Reshaping a nanobody against a PVC group cyclase

The target is a cyclase from PVC group bacteria, possibly a single domain of it: MPHLLVHHKVKDFPTWKAGYDDHKHARDAAGLKELHLLQGAEDPNDVVLLFAAEDLGKMREFLGSDDLKDTMARLGVVPPPLLVELA

The starting binder is a 126-residue nanobody: QVQLVESGGGLVQAGDSLRLSCAASGRTSSILLMAWFRQAPGKEREFVAAIIAAIDFTYYADSVRGRFTISKDNAKNTVNLRMNSLKSEDTAIYYCAAVTEYSTVSVSDVSSYRYWGQGTQVTVSS

This is the structural model for those sequences.
Amino acid sequence: MPHLLVHHKVKDFPTWKAGYDDHKHARDAAGLKELHLLQGAEDPNDVVLLFAAEDLGKMREFLGSDDLKDTMARLGVVPPPLLVELA
Amino acid sequence: QVQLVESGGGLVQAGDSLRLSCAASGRTSSILLMAWFRQAPGKEREFVAAIIAAIDFTYYADSVRGRFTISKDNAKNTVNLRMNSLKSEDTAIYYCAAVTEYSTVSVSDVSSYRYWGQGTQVTVSS
């Protein structure tokens, strides 16, 4: 099963988390299942997510989508995000 | 703008331990991900281990999981690879690599890494 690891910094974790939760429908449509959501031990605004990726094609379409780009900007994700495909 | 220098390679016996270090210099605050790769003679570079610079998330190739440990020392700007229970098949040139800019990264794909060290030789005799 492929996996996706996401690491990015956010301006404010509670604000980001609320919007992240509201965006679950888009992740579901992309076949992404959240396995872990972690915060940095030294900075709670460092966020790491691990997903199971059921469909790499749908995942890549979502990752390149305007919806995700706009959502990340609105929720205060600090560029650059790191997206790591894991085998 | 990032320079990587590996050290700590050498000749050891099977079953021994060895510790590699990767010293980073330059714009080290831009480093997002650091990894170790290795290349045996006549083979392609293969992924060994990776660590995310901002947090303590680590990821390992199956062939080394449980034997190798990647760690970072922020005070020295180094990433280390402790290799336990070494086998003859671990013989290779070990390379440190870094990701500094956003892209979709495949952790095991050499093309995902922009910066590379010159490598350090590890030889495990049986």

The site is mostly β-strand, including target Leu5, His7, Val48 and the stretch from Leu82 to Leu86, with Pro80, Pro81 and Ala87 in loops and Arg60 on a helix. All three nanobody CDR loops reach it, and CDR3 pairs with the Leu82–Leu86 strand through backbone hydrogen bonds. Numbering runs sequentially along each chain, without an antibody scheme.

Every structure and binding outcome here is a computational estimate, and none has been measured. Each mutant is built on and compared with the baseline, the best design so far.

1. What do Ile55→Leu, Phe57→Ile and Tyr102→Gln do together? In CDR2, Ile55 rests on target Val48 and Phe57 on target Leu5, while Tyr102 in CDR3 lies against target Pro80 and Pro81. Result: predicted affinity is lower, and the starting design remains the baseline. The mutant cannot be placed reliably. Losing two aromatic rings may remove useful packing, but no single replacement can be blamed.

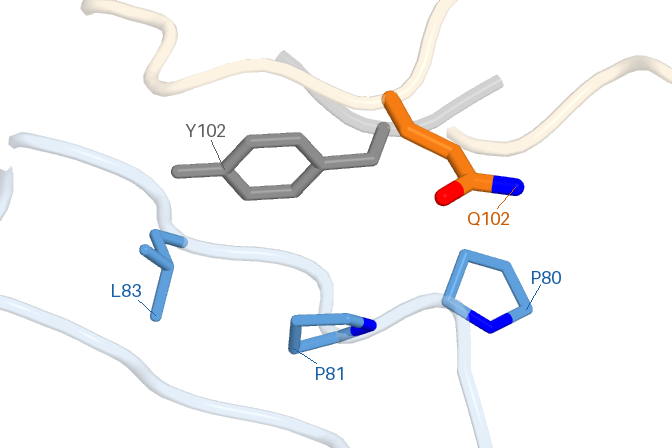
Tyr102→Gln beside target Pro80, Pro81 and Leu83, with the old side chain gray, the new one orange and target residues blue. Only one of the repeated predictions is pictured each time, with dashes for its possible hydrogen bonds; a bond that most other predictions lack is treated as absent in the text.

2. How does Ala54→Ile fare in CDR2? The alanine only grazes target His7 and Asp46. Result: the predicted effect is positive, and Ile54 enters the baseline. It packs against both residues, so the larger side chain probably fills space that a methyl group leaves empty.

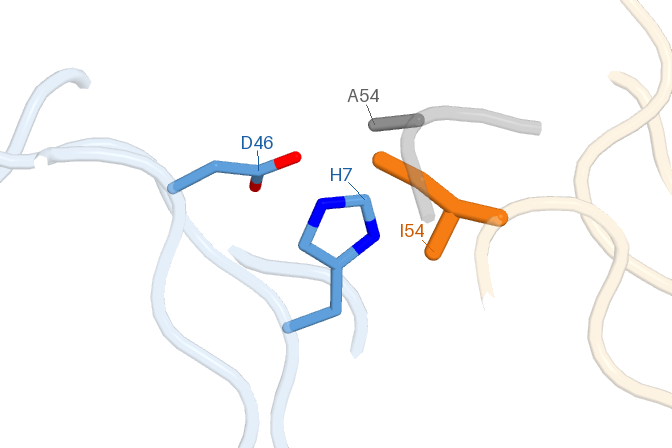
Ala54→Ile with target His7 and Asp46.

3. What follows from Ile52→Asn with Val105→Thr? Ile52 in CDR2 contacts target Leu5. Val105 in CDR3 sits on target Val84 and makes backbone hydrogen bonds with target Leu83 and Glu85. Result: the pair is predicted to diminish binding sharply and is dropped. No dependable pose emerges. Both replacements put polar groups against hydrocarbon, where they would likely shed water without finding a new partner.

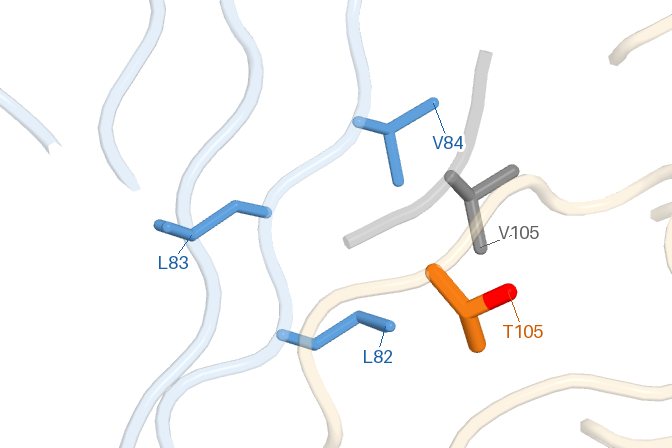
Val105→Thr with target Leu82, Leu83 and Val84.

4. What is the effect of Ser106→Arg in CDR3? The serine hardly reaches target Glu85. Result: predicted affinity is higher, and Arg106 is kept. It lies along Glu85 and forms a salt bridge with it. The positive charge of target Arg60 is also close, but the attraction apparently outweighs that repulsion.

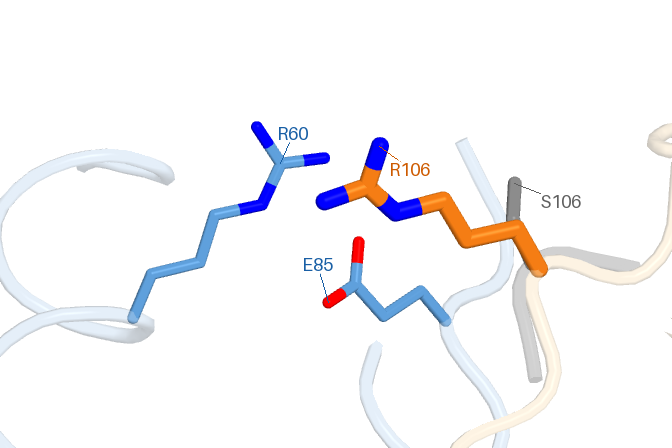
Ser106→Arg with target Arg60 and Glu85.

5. How do Met34→Val and Ser103→Gly affect the complex? Met34 in CDR1 has no consistent target contact, and Ser103 in CDR3 bonds backbone to backbone with target Leu83. Result: this is a better predicted binder and becomes the baseline. Val34 is also out of contact, while Gly103 keeps the bond and adds another to target Pro81. Arg106 now packs against target Arg60, and binder Thr104 leaves target Leu83. Glycine's flexibility may help the strands pair, though Val34 could contribute indirectly.

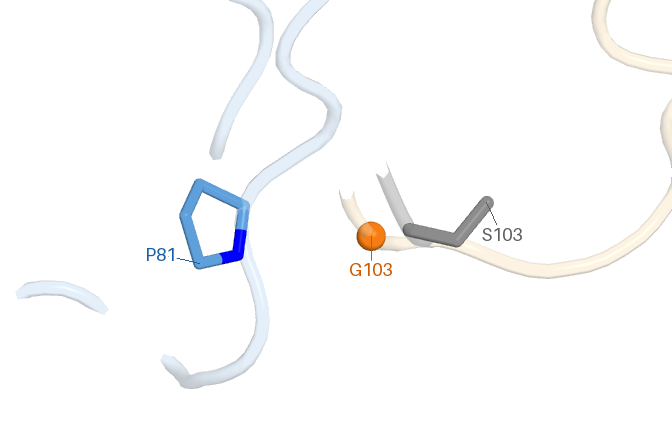
Ser103→Gly with target Pro81.

6. What does Val105→Leu do? The valine covers target Val84, in the middle of the paired CDR3 strand. Result: the predicted effect is strongly negative, so valine stays. Leucine keeps the same packing partner and backbone bonds, while Thr104 regains target Leu83 and Arg106 slips off target Arg60. These shifts hardly explain so large a loss, but the longer side chain may fit poorly between the strands.

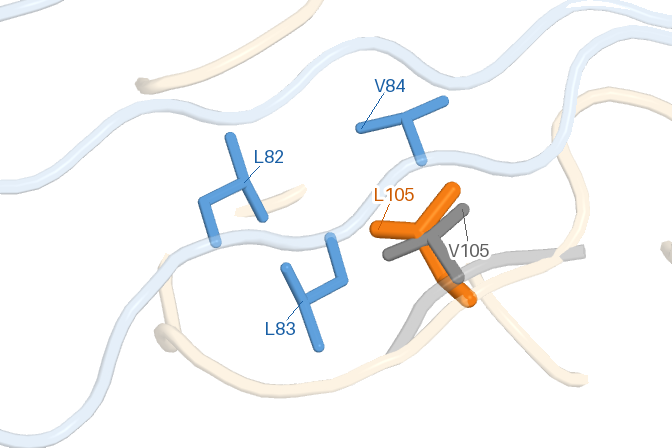
Val105→Leu with target Leu82, Leu83 and Val84.

7. What about Leu33→Phe with Tyr102→Asp? In the baseline, Leu33 in CDR1 touches target Val84, and Tyr102 spreads over target His7, Pro80, Pro81 and Leu82. Result: the mutant is a much poorer predicted binder and is set aside. Its position on the target is uncertain. A small, charged aspartate seems ill suited to the largely nonpolar patch under the ring, and Phe33 may also crowd its surroundings.

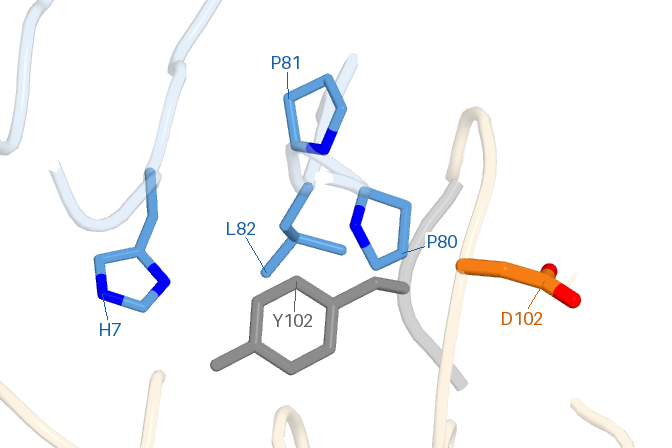
Tyr102→Asp with target His7, Pro80, Pro81 and Leu82.

8. How does Val105→Ile combine with Ser108→Phe? Val105 packs on target Val84, while Ser108, further along CDR3, just brushes target Ala87. Result: predicted affinity is far lower, and neither is kept. Ile105 preserves valine's contacts and Phe108 packs on Ala87, yet Thr104 and Arg106 shift as they do in mutant 6. That resemblance suggests position 105 has no room for an extra carbon, although Phe108 may share the blame.

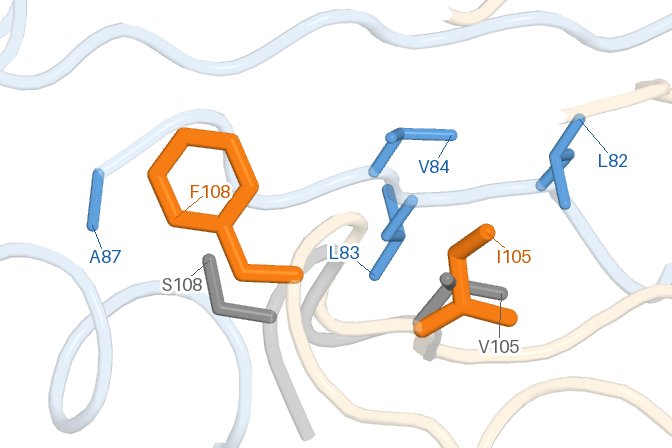
Val105→Ile and Ser108→Phe with target Leu82, Leu83, Val84 and Ala87.

9. What comes of Phe57→Gln, Arg106→Tyr and Val107→Pro? Phe57 touches target Leu5, Leu50 and Leu86, and Arg106 holds the salt bridge. Val107 packs on target Leu86 and bonds to the backbone of target Glu85. Result: the trio is predicted to be very damaging, leaving the baseline unchanged. There is no trustworthy pose, and each replacement is suspect. Glutamine is polar, tyrosine lacks a positive charge, and proline has no backbone NH for strand pairing.

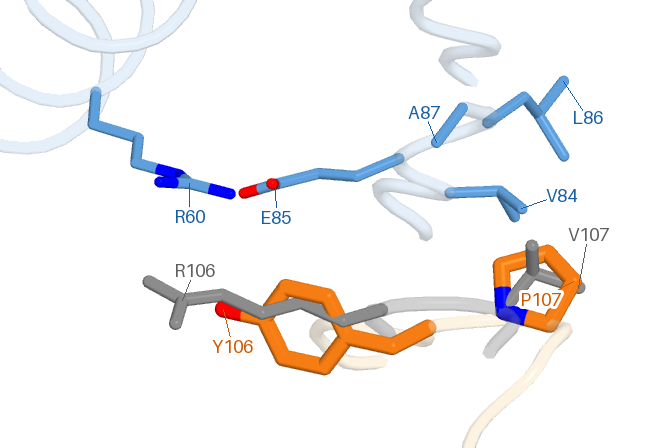
Val107→Pro and Arg106→Tyr with target Arg60, Val84, Glu85, Leu86 and Ala87.

10. Where do Ile54→Pro, Tyr59→Val and Arg106→Lys lead? Ile54 meets target His7, Tyr59 in CDR2 covers target Leu86, and Arg106 pairs with target Glu85. Result: they are predicted to diminish binding greatly and are discarded. Pro54 still meets His7, but Tyr102 loses it, and Val59 scarcely reaches Leu86. Lys106 touches Glu85 without a salt bridge and remains near target Arg60, so it may bear the repulsion with less compensation. The separate costs are unknown.

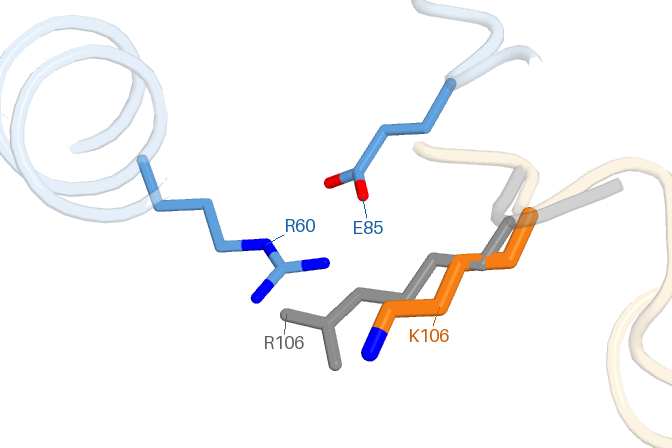
Arg106→Lys with target Arg60 and Glu85.

11. What happens with Ile52→Gly and Ile55→Phe? Ile52 spans target Leu5 and Val84, and Ile55 sits on target Val48. Result: the predicted effect is heavily negative, and both isoleucines stay. Phe55 keeps Val48 and reaches target Gln39 and Gly40, but Gly52 makes no lasting contact. Binder Leu33, Tyr102 and Arg106 each lose a partner too. Added surface at the rim probably cannot make up for a hole in the hydrophobic centre.

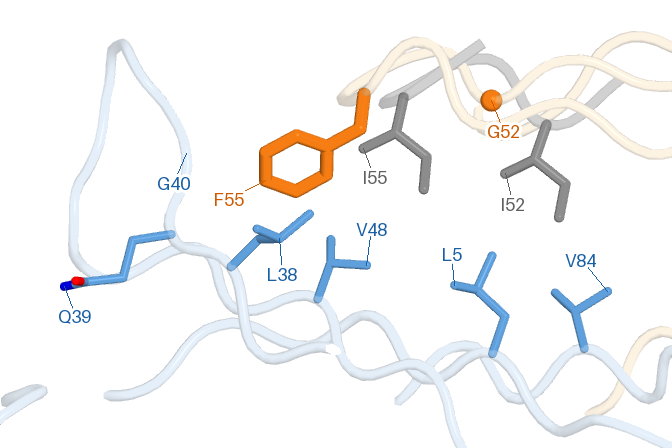
Ile55→Phe and Ile52→Gly with target Leu5, Leu38, Gln39, Gly40, Val48 and Val84.

12. How does Gly103→Val play out? The glycine makes backbone hydrogen bonds with target Pro81 and Leu83. Result: predicted affinity falls steeply, so glycine is retained. Val103 loses both bonds and only skims target Pro81 to Leu83. Thr104 picks up target Glu85, and Tyr102 loses target His7. In this baseline, valine appears to unsettle that end of the strand pairing.

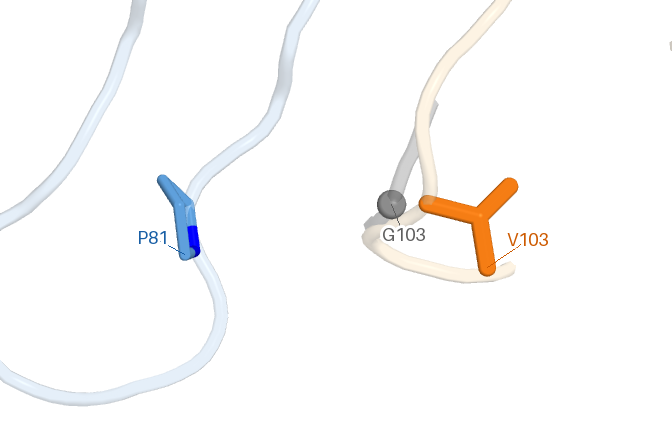
Gly103→Val with target Pro81.

13. And Gly103→Phe? It replaces the same glycine, bonded to target Pro81 and Leu83. Result: this too is a far poorer predicted binder and is not adopted. No convincing pose is found. A bulky ring may keep the two backbones from approaching closely.

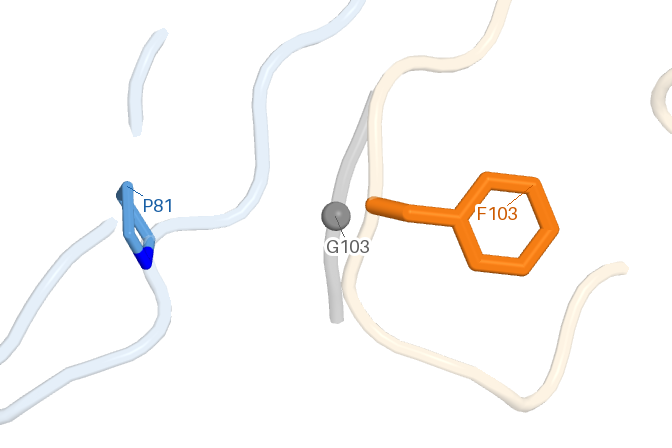
Gly103→Phe with target Pro81.

14. What does Tyr59→Phe change? Tyr59 lies on target Leu86, and the replacement removes only its hydroxyl. Result: the predicted effect is negative, and tyrosine stays. Phe59 packs on target Leu86 and Ala87, while Arg106 loses its packing on target Arg60. In the starting design Tyr59 hydrogen-bonds to the Ala87 backbone, which hints at a use for the hydroxyl. That bond is not evident in this baseline, so the reason is uncertain.

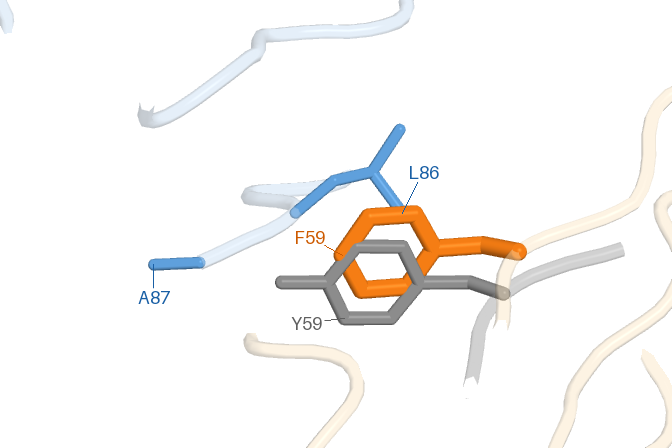
Tyr59→Phe with target Leu86 and Ala87.

15. What does Tyr102→Ile bring? The tyrosine ring covers target His7, Pro80, Pro81 and Leu82. Result: the replacement is predicted to be severely damaging and is left behind. The mutant has no well-defined pose. Since this is a lone change, it suggests that hydrophobicity is not enough here, and that the patch prefers a broad, flat ring.

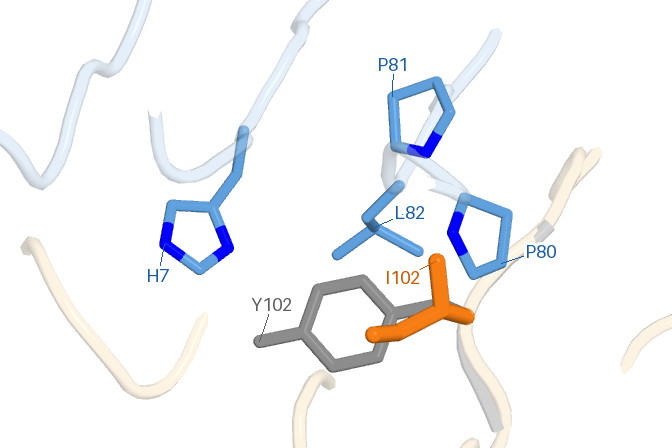
Tyr102→Ile with target His7, Pro80, Pro81 and Leu82.

16. How do Leu33→Pro and Phe57→Leu fare together? Leu33 contacts target Val84, and Phe57 contacts target Leu5, Leu50 and Leu86. Result: the pair is predicted to boost binding and forms the new baseline. Pro33 keeps Val84, while Leu57 keeps only Leu86. Binder Ile31 gains target His7 and Leu82, and Tyr59 gains target Ala87, as Ile54 leaves His7 and Ile55 leaves target Val48. The loops seem to resettle, and neither replacement can be credited alone.

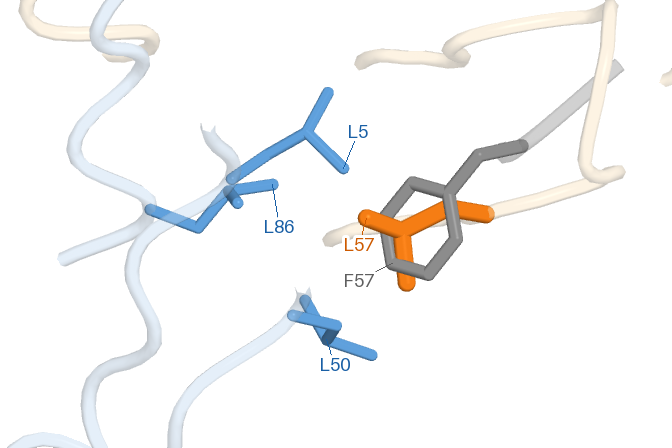
Phe57→Leu with target Leu5, Leu50 and Leu86.

17. What is the effect of Pro33→Leu with Tyr102→Phe? Pro33 touches target Val84, and Tyr102 now hydrogen-bonds to target His7 as well as covering its usual patch. Result: the pair is predicted to be tolerated, with about equal affinity, and the baseline stands. Leu33 keeps Val84, and Phe102 keeps all the ring's packing without the hydrogen bond. Ile31 withdraws, Ile54 meets target His7 and Val48, and Ile52 trades target Val84 for Leu86. The ring probably matters more than its hydroxyl, unless the replacements offset each other.

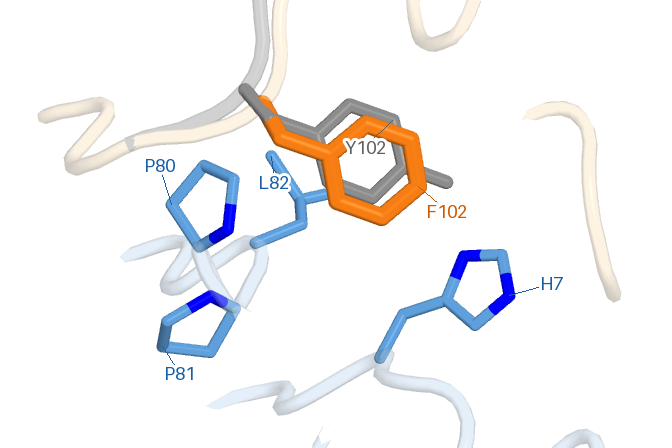
Tyr102→Phe with target His7, Pro80, Pro81 and Leu82.

18. What do Glu101→Val and Val107→Arg do in CDR3? Glu101 has only a glancing contact with target Leu82. Val107 packs on target Leu86 and bonds to the backbone of target Glu85. Result: predicted affinity is much lower, and both are dropped. The mutant cannot be confidently positioned. A long, charged arginine is a plausible mismatch for Leu86, though losing Glu101 might also disturb the loop.

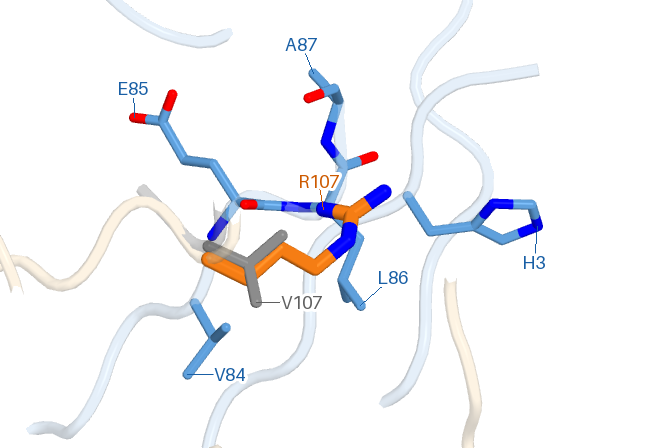
Val107→Arg, laid onto the baseline's pose, with target His3, Val84, Glu85, Leu86 and Ala87.

19. What follows from Pro33→Ile, Gly103→Thr and Ser108→Arg? Pro33 sits on target Val84, Gly103 bonds to target Pro81 and Leu83, and Ser108 hydrogen-bonds to the backbone of target Ala87. Result: the combination is predicted to be advantageous and becomes the baseline. Ile33 keeps Val84, Thr103 keeps both backbone bonds, and Arg108 barely meets Ala87. Ile31, Ile52 and Ile54 shift as in mutant 17, so the contacts do not reveal the source of the gain. Threonine is about the size of valine, so its hydroxyl or the altered surroundings may explain the contrast with mutant 12.

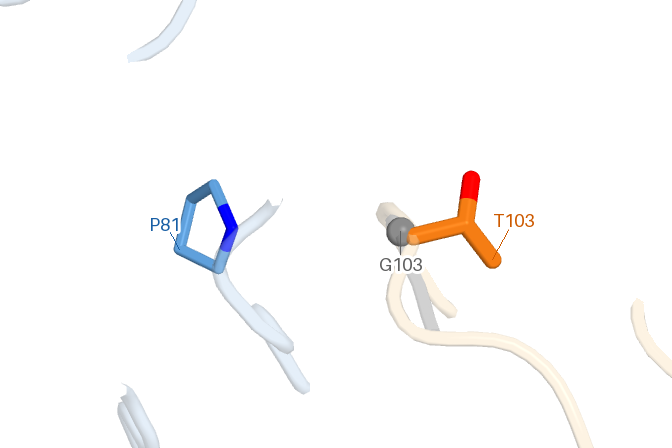
Gly103→Thr with target Pro81.

Mutant 19 is the best design overall, a far better predicted binder than the start, with a confidently modelled interface. Its net replacements are Leu33→Ile, Met34→Val, Ala54→Ile, Phe57→Leu, Ser103→Thr, Ser106→Arg and Ser108→Arg.

The final sequence is: QVQLVESGGGLVQAGDSLRLSCAASGRTSSILIVAWFRQAPGKEREFVAAIIAIIDLTYYADSVRGRFTISKDNAKNTVNLRMNSLKSEDTAIYYCAAVTEYTTVRVRDVSSYRYWGQGTQVTVSS

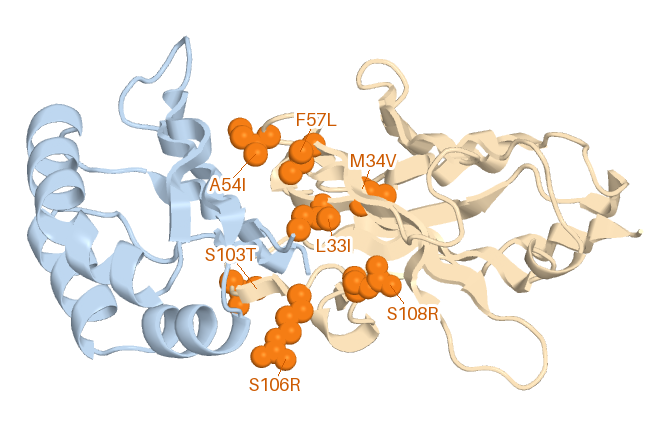
The whole final complex, with the target pale blue, the binder pale orange and side chains that differ from the start as orange spheres.

So what does this target want? The predictions favor a CDR3 that pairs with the target's exposed strand, using the backbone of binder positions 103, 105 and 107 to bond with target Pro81, Leu83 and Glu85. Position 103 accommodates glycine, serine or threonine in the backgrounds tried. Valine suits 105, over target Val84, and 107, over target Leu86. Position 102 appears to need an aromatic ring against target His7, Pro80, Pro81 and Leu82, and arginine at 106 supplies a salt bridge to target Glu85.

Beside that strand, the predictions favor hydrophobic cover. Binder Leu32 and Ile33 sit on target Leu82 and Val84, the isoleucines at 52, 54 and 55 share target Leu5, His7, Val48 and Leu86, and Tyr59 also lies on Leu86.

The clearest things to avoid, from single replacements, are leucine at 105, valine or phenylalanine at 103, isoleucine at 102 and, less severely, phenylalanine at 59. With less certainty, because the changes came in groups, the predictions also disfavor polar side chains at 52, 57, 102 and 105, glycine at 52, lysine or tyrosine at 106, and proline or arginine at 107.